Client: The target is Addiction module toxin, RelE/StbE family.

Target sequence: MPELKIVFGSQFKRDLKKQFLLLATAEWAEILYCLTRRAELPAKYSDHFLSGDWAGFRECHIKPDLLLIYSNAGDTLQLVRLGSHSELFG

Starting minibinder: SIEDYEDENQILRVSVMQIFDYMIEEMEKEIEKAKEKKKKGIDPEKADKIEKKVEKALKEMKRDFKGQ

Predicted starting complex, target first:
Amino acid sequence: MPELKIVFGSQFKRDLKKQFLLLATAEWAEILYCLTRRAELPAKYSDHFLSGDWAGFRECHIKPDLLLIYSNAGDTLQLVRLGSHSELFG
Amino acid sequence: SIEDYEDENQILRVSVMQIFDYMIEEMEKEIEKAKEKKKKGIDPEKADKIEKKVEKALKEMKRDFKGQ
């Protein structure tokens, strides 16, 4: 299967563990499925490019205030952060 | 563009199913921890609530990722 490989570091691992209960949802499954298969995310996830210090990265909304920051590169999907607006931006 | 990233100590290259398995493993660890706290009488009402909440989440996770 030509799925993208997912790459992440220790910060994303900590974010993932912190959010486990919120991520036991169909939305998280759908987002991972779409992203690893290079499918367009449904509009409800508000997927878009970030700017400024985050130029080159994308963000989508798993829930209204639970964000995924990620990027695509070659054959990998880089997962960078999971969290609320205030946790990620400040 | 370099595909491998370093963050302090490790870079993980995984599939969706490996993320699913990792989350299941972590949830199972939390359930076992809650069961041990109940046995020891360490805040057993809170531990029981955590156990039941995580068990529900684990069931939902398996349902949502089933059909690989």

Consultant: Every structure and binding outcome here is computed, and none is measured.

Client: What does M61->E do in the binder's second helix?

Consultant: Computed binding goes down. M61 rests against the target's A24, whereas the glutamate candidate cannot be placed reliably. A charge may be unwelcome at this nonpolar contact. The starting design remains the running best.

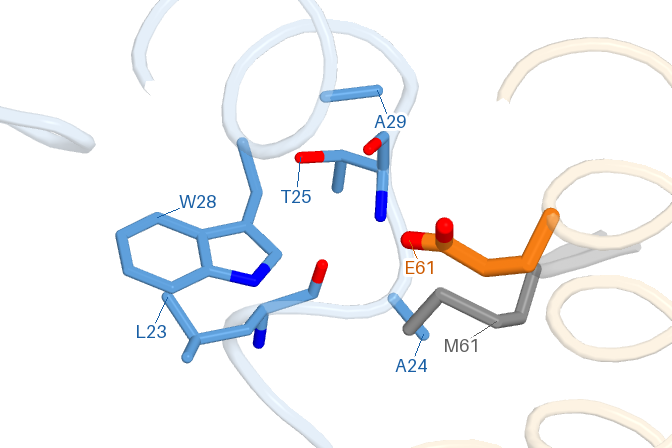
M61->E, with the old side chain in gray, the new one in orange, and target residues including A24, W28 and A29 in blue. Throughout, dashed lines are the polar contacts of just the one model drawn; some don't hold up in repeat predictions, and the text doesn't count them.

Client: And K53->W, in the same helix?

Consultant: This candidate is expected to be a weaker binder. K53 lies against the target's L21. With tryptophan there is no trustworthy pose, so contacts cannot explain the loss, and lysine stays.

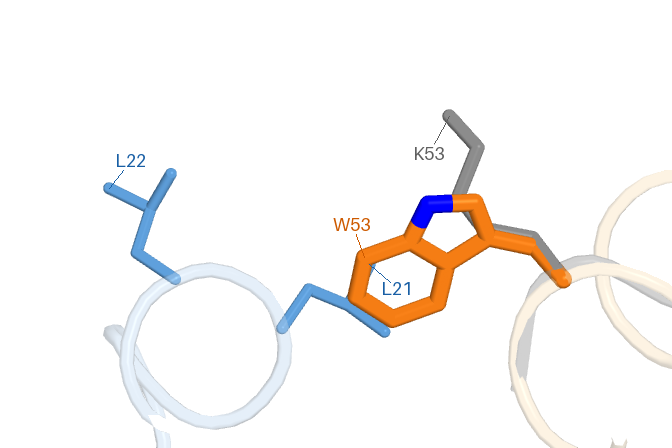
K53->W laid onto the earlier pose, beside target L21 and L22.

Client: What about Q10->G, in the loop before the binder's strand?

Consultant: Predicted binding is greatly improved, making this the running best. Glutamine only grazes target F8, G9, S10 and K13, and glycine still brushes F8, G9 and S10. Elsewhere, binder E3 gains a salt bridge with target K13. Glycine may make room for that pairing or let the loop bend more comfortably.

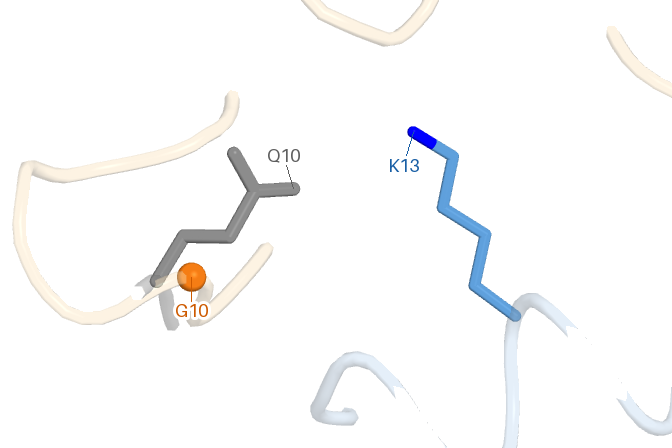
Q10->G near target K13.

Client: How does D64->L fare in the second helix?

Consultant: Computed binding goes up, and the swap is kept. Aspartate touches target A26, while leucine, in a shifted pose, meets target A29, E30 and Y33. A nonpolar side chain plausibly suits that helix face better. Binder G10 also gains a backbone hydrogen bond with target S10, so the benefit may not be purely local.

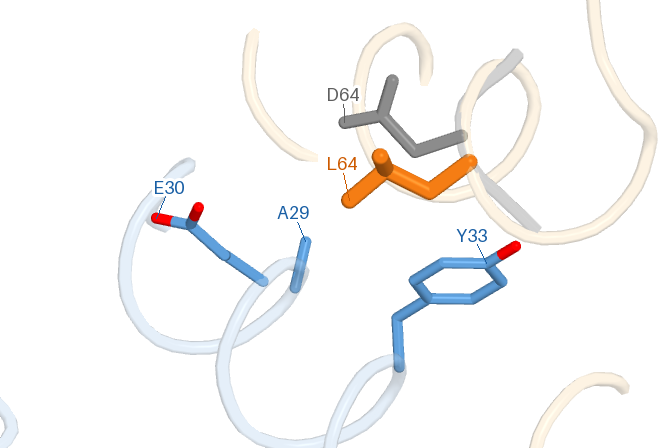
D64->L with target A29, E30 and Y33, the old binder laid onto the new pose.

Client: What happens with A57->L, also in that helix?

Consultant: It is predicted to be severely damaging, so alanine stays. A57 fits against target A24 and T25, while leucine touches L21 and A24. Binder K53 loses its hydrogen bond to the target's L21 backbone, suggesting that the extra bulk disturbs a close fit.

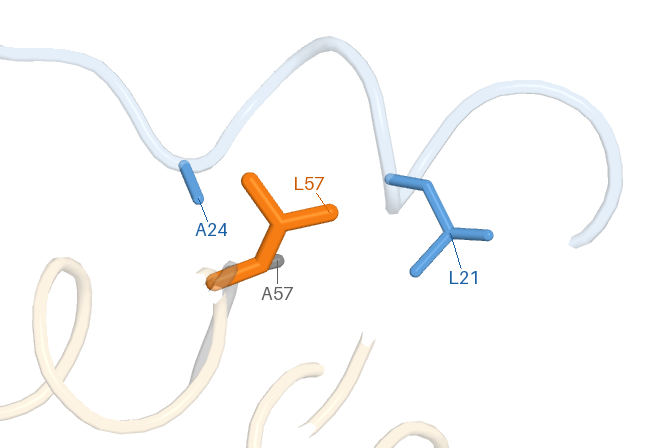
A57->L with target L21 and A24, the old binder laid onto the new pose.

Client: Suppose V16->I, M23->S and E30->L in the first helix come with L64->V in the second?

Consultant: Predicted binding is sharply reduced, and none is kept. The pose shifts, and binder residue 16 trades target L4 and I6 for L32. Serine touches target F20 but gives up methionine's contacts with L16 and W28. Binder residue 30 leaves target F20 and L21, and valine 64 reaches only target A26. Lost nonpolar packing is a plausible cause, but no single swap can be blamed.

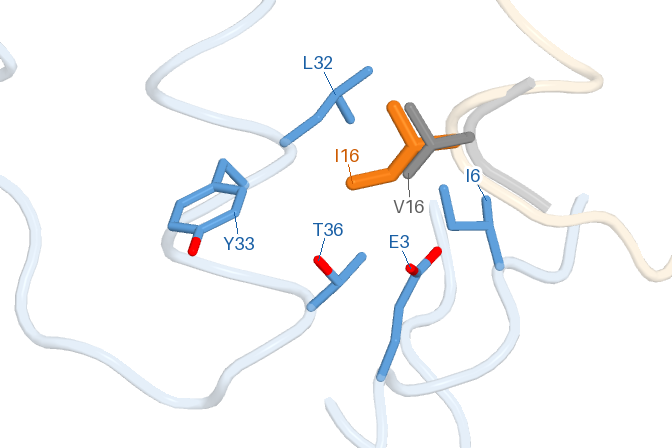
V16->I with target I6, L32 and T36, the old binder laid onto the new pose.

Client: What does I19->F do in the first helix?

Consultant: It is predicted to be tolerated, with little change either way. Phenylalanine keeps isoleucine's contacts with target I6 and F8 and adds L32 and L79, while binder V16 loses target I6. The hydrophobic patch apparently has room for a ring without rewarding it here. The running best stands.

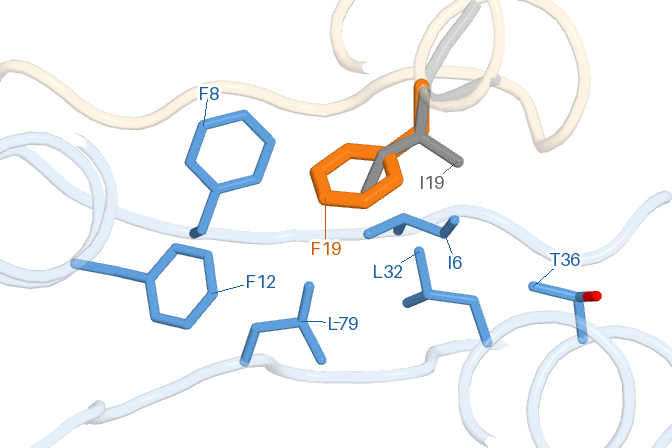
I19->F among target I6, F8, L32 and L79.

Client: And V16->L, one turn earlier?

Consultant: That swap is expected to hurt. Valine touches target L4, I6 and T36, but leucine retains only T36. Both are hydrophobic, so shape probably matters, and the compact valine stays.

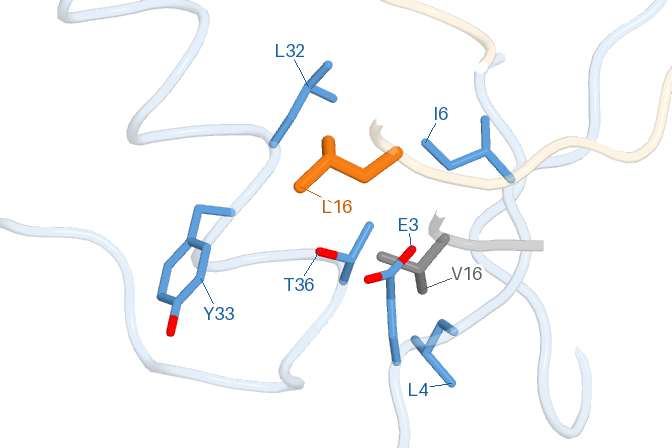
V16->L near target L4, I6 and T36.

Client: How about G10->H in the loop?

Consultant: Computed binding goes down steeply. Glycine's backbone hydrogen bond with target S10 disappears, and histidine only skims target F8, G9 and S10. Since glutamine also fares poorly, the loop may need a conformation that side chains hinder. Glycine is retained.

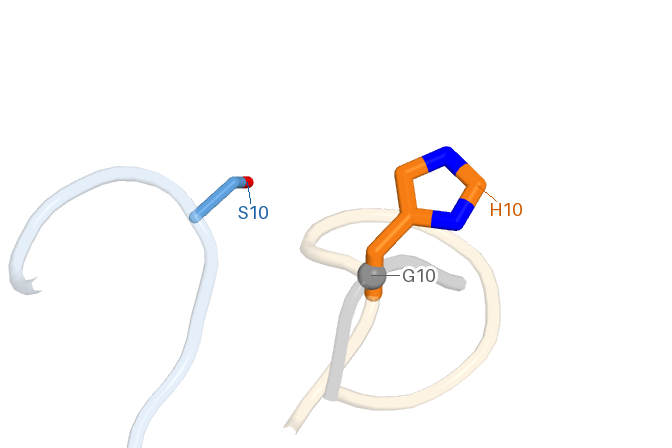
G10->H beside target S10.

Client: What about L12->V and V14->F in the strand, with I19->F and F20->V in the first helix?

Consultant: This candidate is expected to be a stronger binder and becomes the running best. Binder residues 12 and 14 keep their backbone hydrogen bonds to target F8 and I6, pairing strand with strand. Side chain 14 moves from target I6 to F8, which residue 12 still touches. Binder F19 extends beyond target I6 and F8 to W28, L32 and L79. Binder residue 20, previously without a steady contact, just brushes target L32. I19->F alone changes little, so the gain presumably needs the other swaps or the combination.

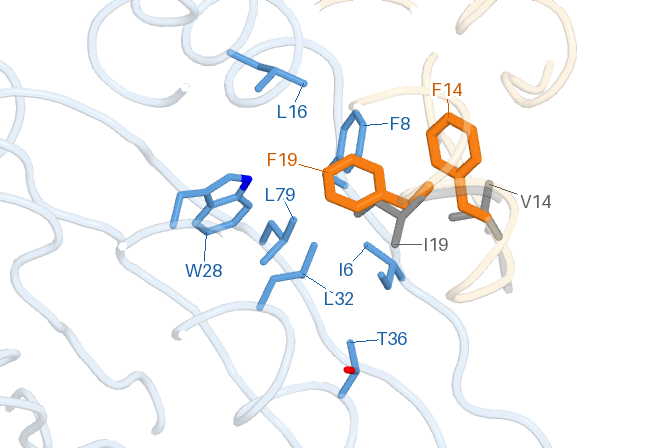
I19->F and V14->F with target I6, F8, W28, L32 and L79.

Client: What does A57->L do in this background?

Consultant: Predicted binding is reduced, and the swap is dropped. Leucine keeps target A24 but loses T25, while binder M27 and V54 both lose target A24. Losses in two backgrounds suggest a space sized for a small residue.

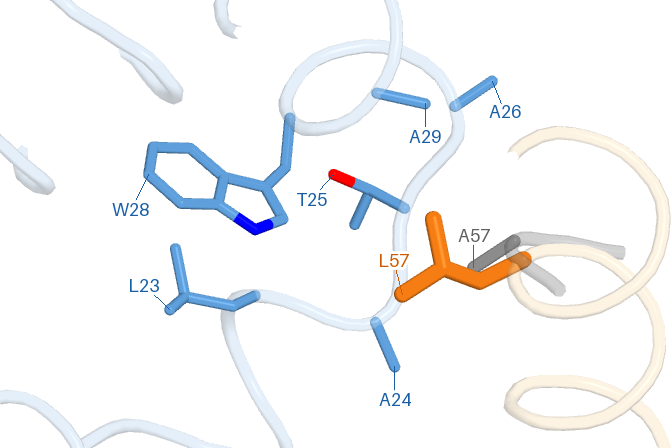
A57->L near target A24, T25 and A26.

Client: And M27->Y in the first helix?

Consultant: Predicted binding is essentially unchanged. Tyrosine preserves methionine's contacts with target F20 and A24, and also touches L23 and hydrogen bonds to its backbone. The cost of taking its hydroxyl out of water may offset those additions. Methionine stays.

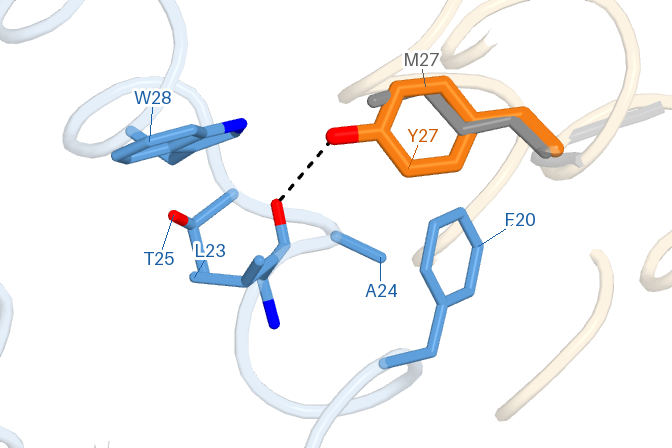
M27->Y with target F20, L23 and A24.

Client: How do M23->L and E26->M in the first helix fare with I50->K and L64->V in the second?

Consultant: Together they are expected to hurt, so the running best holds. Binder residue 23 exchanges target F20 and W28 for L16, while residue 26 adds target L16 and K17 to its F20 contact. Binder residue 50 hardly reaches target L21 either way, and residue 64 moves from target A29 and Y33 to T25 and A26. Losing aromatic partners may matter, though the swaps cannot be separated.

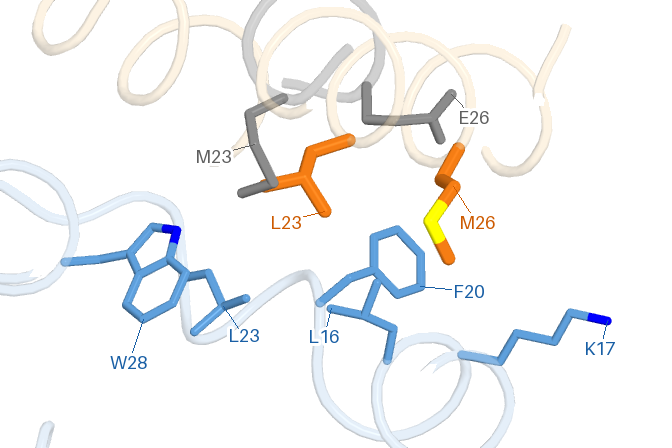
M23->L and E26->M with target L16, K17, F20 and W28.

Client: What about E6->Q in the loop, E30->F in the first helix, and K53->Y and A57->E in the second?

Consultant: Computed binding goes down a long way, and all are discarded. Binder E6's salt bridge with target K13 becomes a hydrogen bond, and residue 30 keeps target F20 but loses L21. Binder residue 53 moves its hydrogen bond from the target's L21 backbone to that of A24. Glutamate 57 adds hydrogen bonds to the target's T25 and A26 backbone. These may not repay a lost charge pair and a charge in alanine's snug site, but the cause is not isolated.

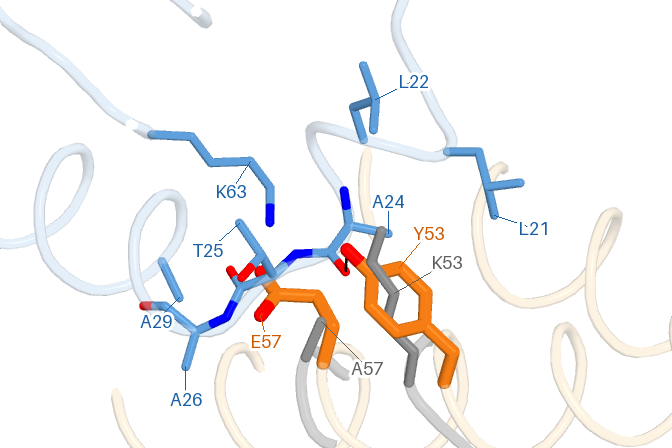
K53->Y and A57->E with target L21, A24, T25 and A26.

Client: And I2->Y near the binder's N-terminus, F14->S in the strand, and K53->N and F65->W in the second helix?

Consultant: This is expected to be a much weaker binder, so nothing carries forward. Tyrosine keeps target F8 but loses K13. Serine hydrogen bonds to target E3, giving up both the backbone pairing with I6 and the packing against F8. Asparagine loses the bond to target L21, while tryptophan adds target T36 to L32 and Y33. Disrupted strand pairing is a reasonable suspect, though any of these swaps could contribute.

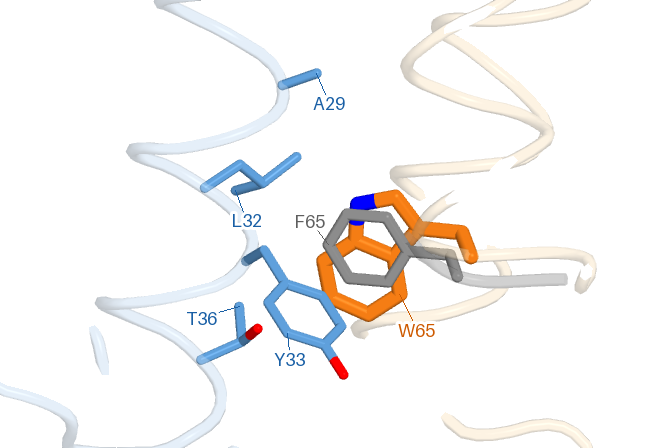
F65->W with target L32, Y33 and T36.

Client: What does F14->L do on its own?

Consultant: Computed binding stays about level. Leucine loses the ring's contact with target F8 but keeps the backbone hydrogen bond with I6, suggesting that pairing matters more here than aromaticity. The running best keeps phenylalanine.

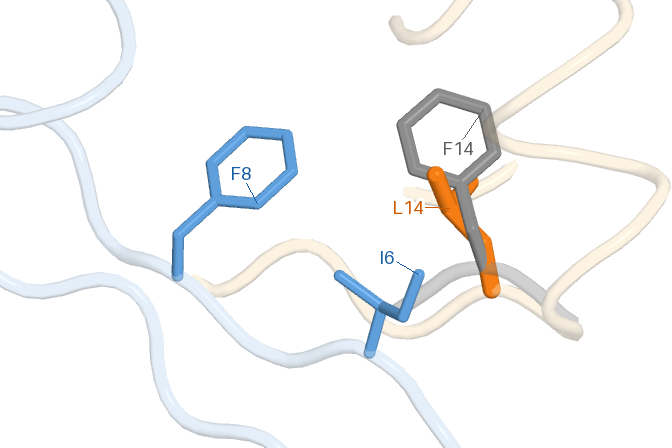
F14->L beside target I6 and F8.

Client: Which candidate comes out best overall?

Consultant: The one carrying Q10->G, L12->V, V14->F, I19->F, F20->V and D64->L. Its predicted binding is greatly improved over the start, and its interface is modelled with confidence.

Its sequence: SIEDYEDENGIVRFSVMQFVDYMIEEMEKEIEKAKEKKKKGIDPEKADKIEKKVEKALKEMKRLFKGQ

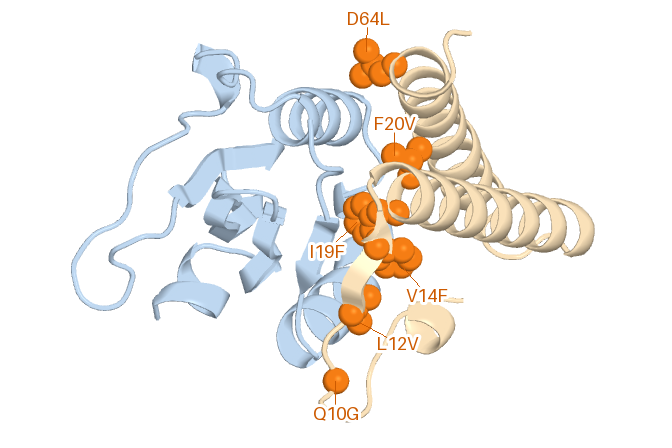
The whole final complex, with the target pale blue, the binder pale orange, and side chains that differ from the start as orange spheres.

Client: So what does this target want from a binder?

Consultant: The predictions favor a strand whose positions 12 and 14 are hydrophobic and pair with the backbone of target F8 and I6, preceded by glycine at 10. Binder glutamates 3 and 6 complement target K13, with glutamate 3 also reaching K17.

They also favor nonpolar helix faces. On the binder, that means compact valine at 16, phenylalanine or isoleucine at 19 against target I6 and F8, methionine at 23 against target W28, and methionine or tyrosine at 27. In the second helix, it means small alanine at 57, with M61, L64 and F65 covering target A29, L32 and Y33.

The single swaps argue against glutamine or histidine at binder position 10, leucine at 16 or 57, tryptophan at 53, and acidic residues at 61 or 64. More tentatively, the combined swaps warn against serine at 14 or 23 and valine at 64. Fit appears to count for more than size, since extra contacts alone do not reliably raise predicted binding.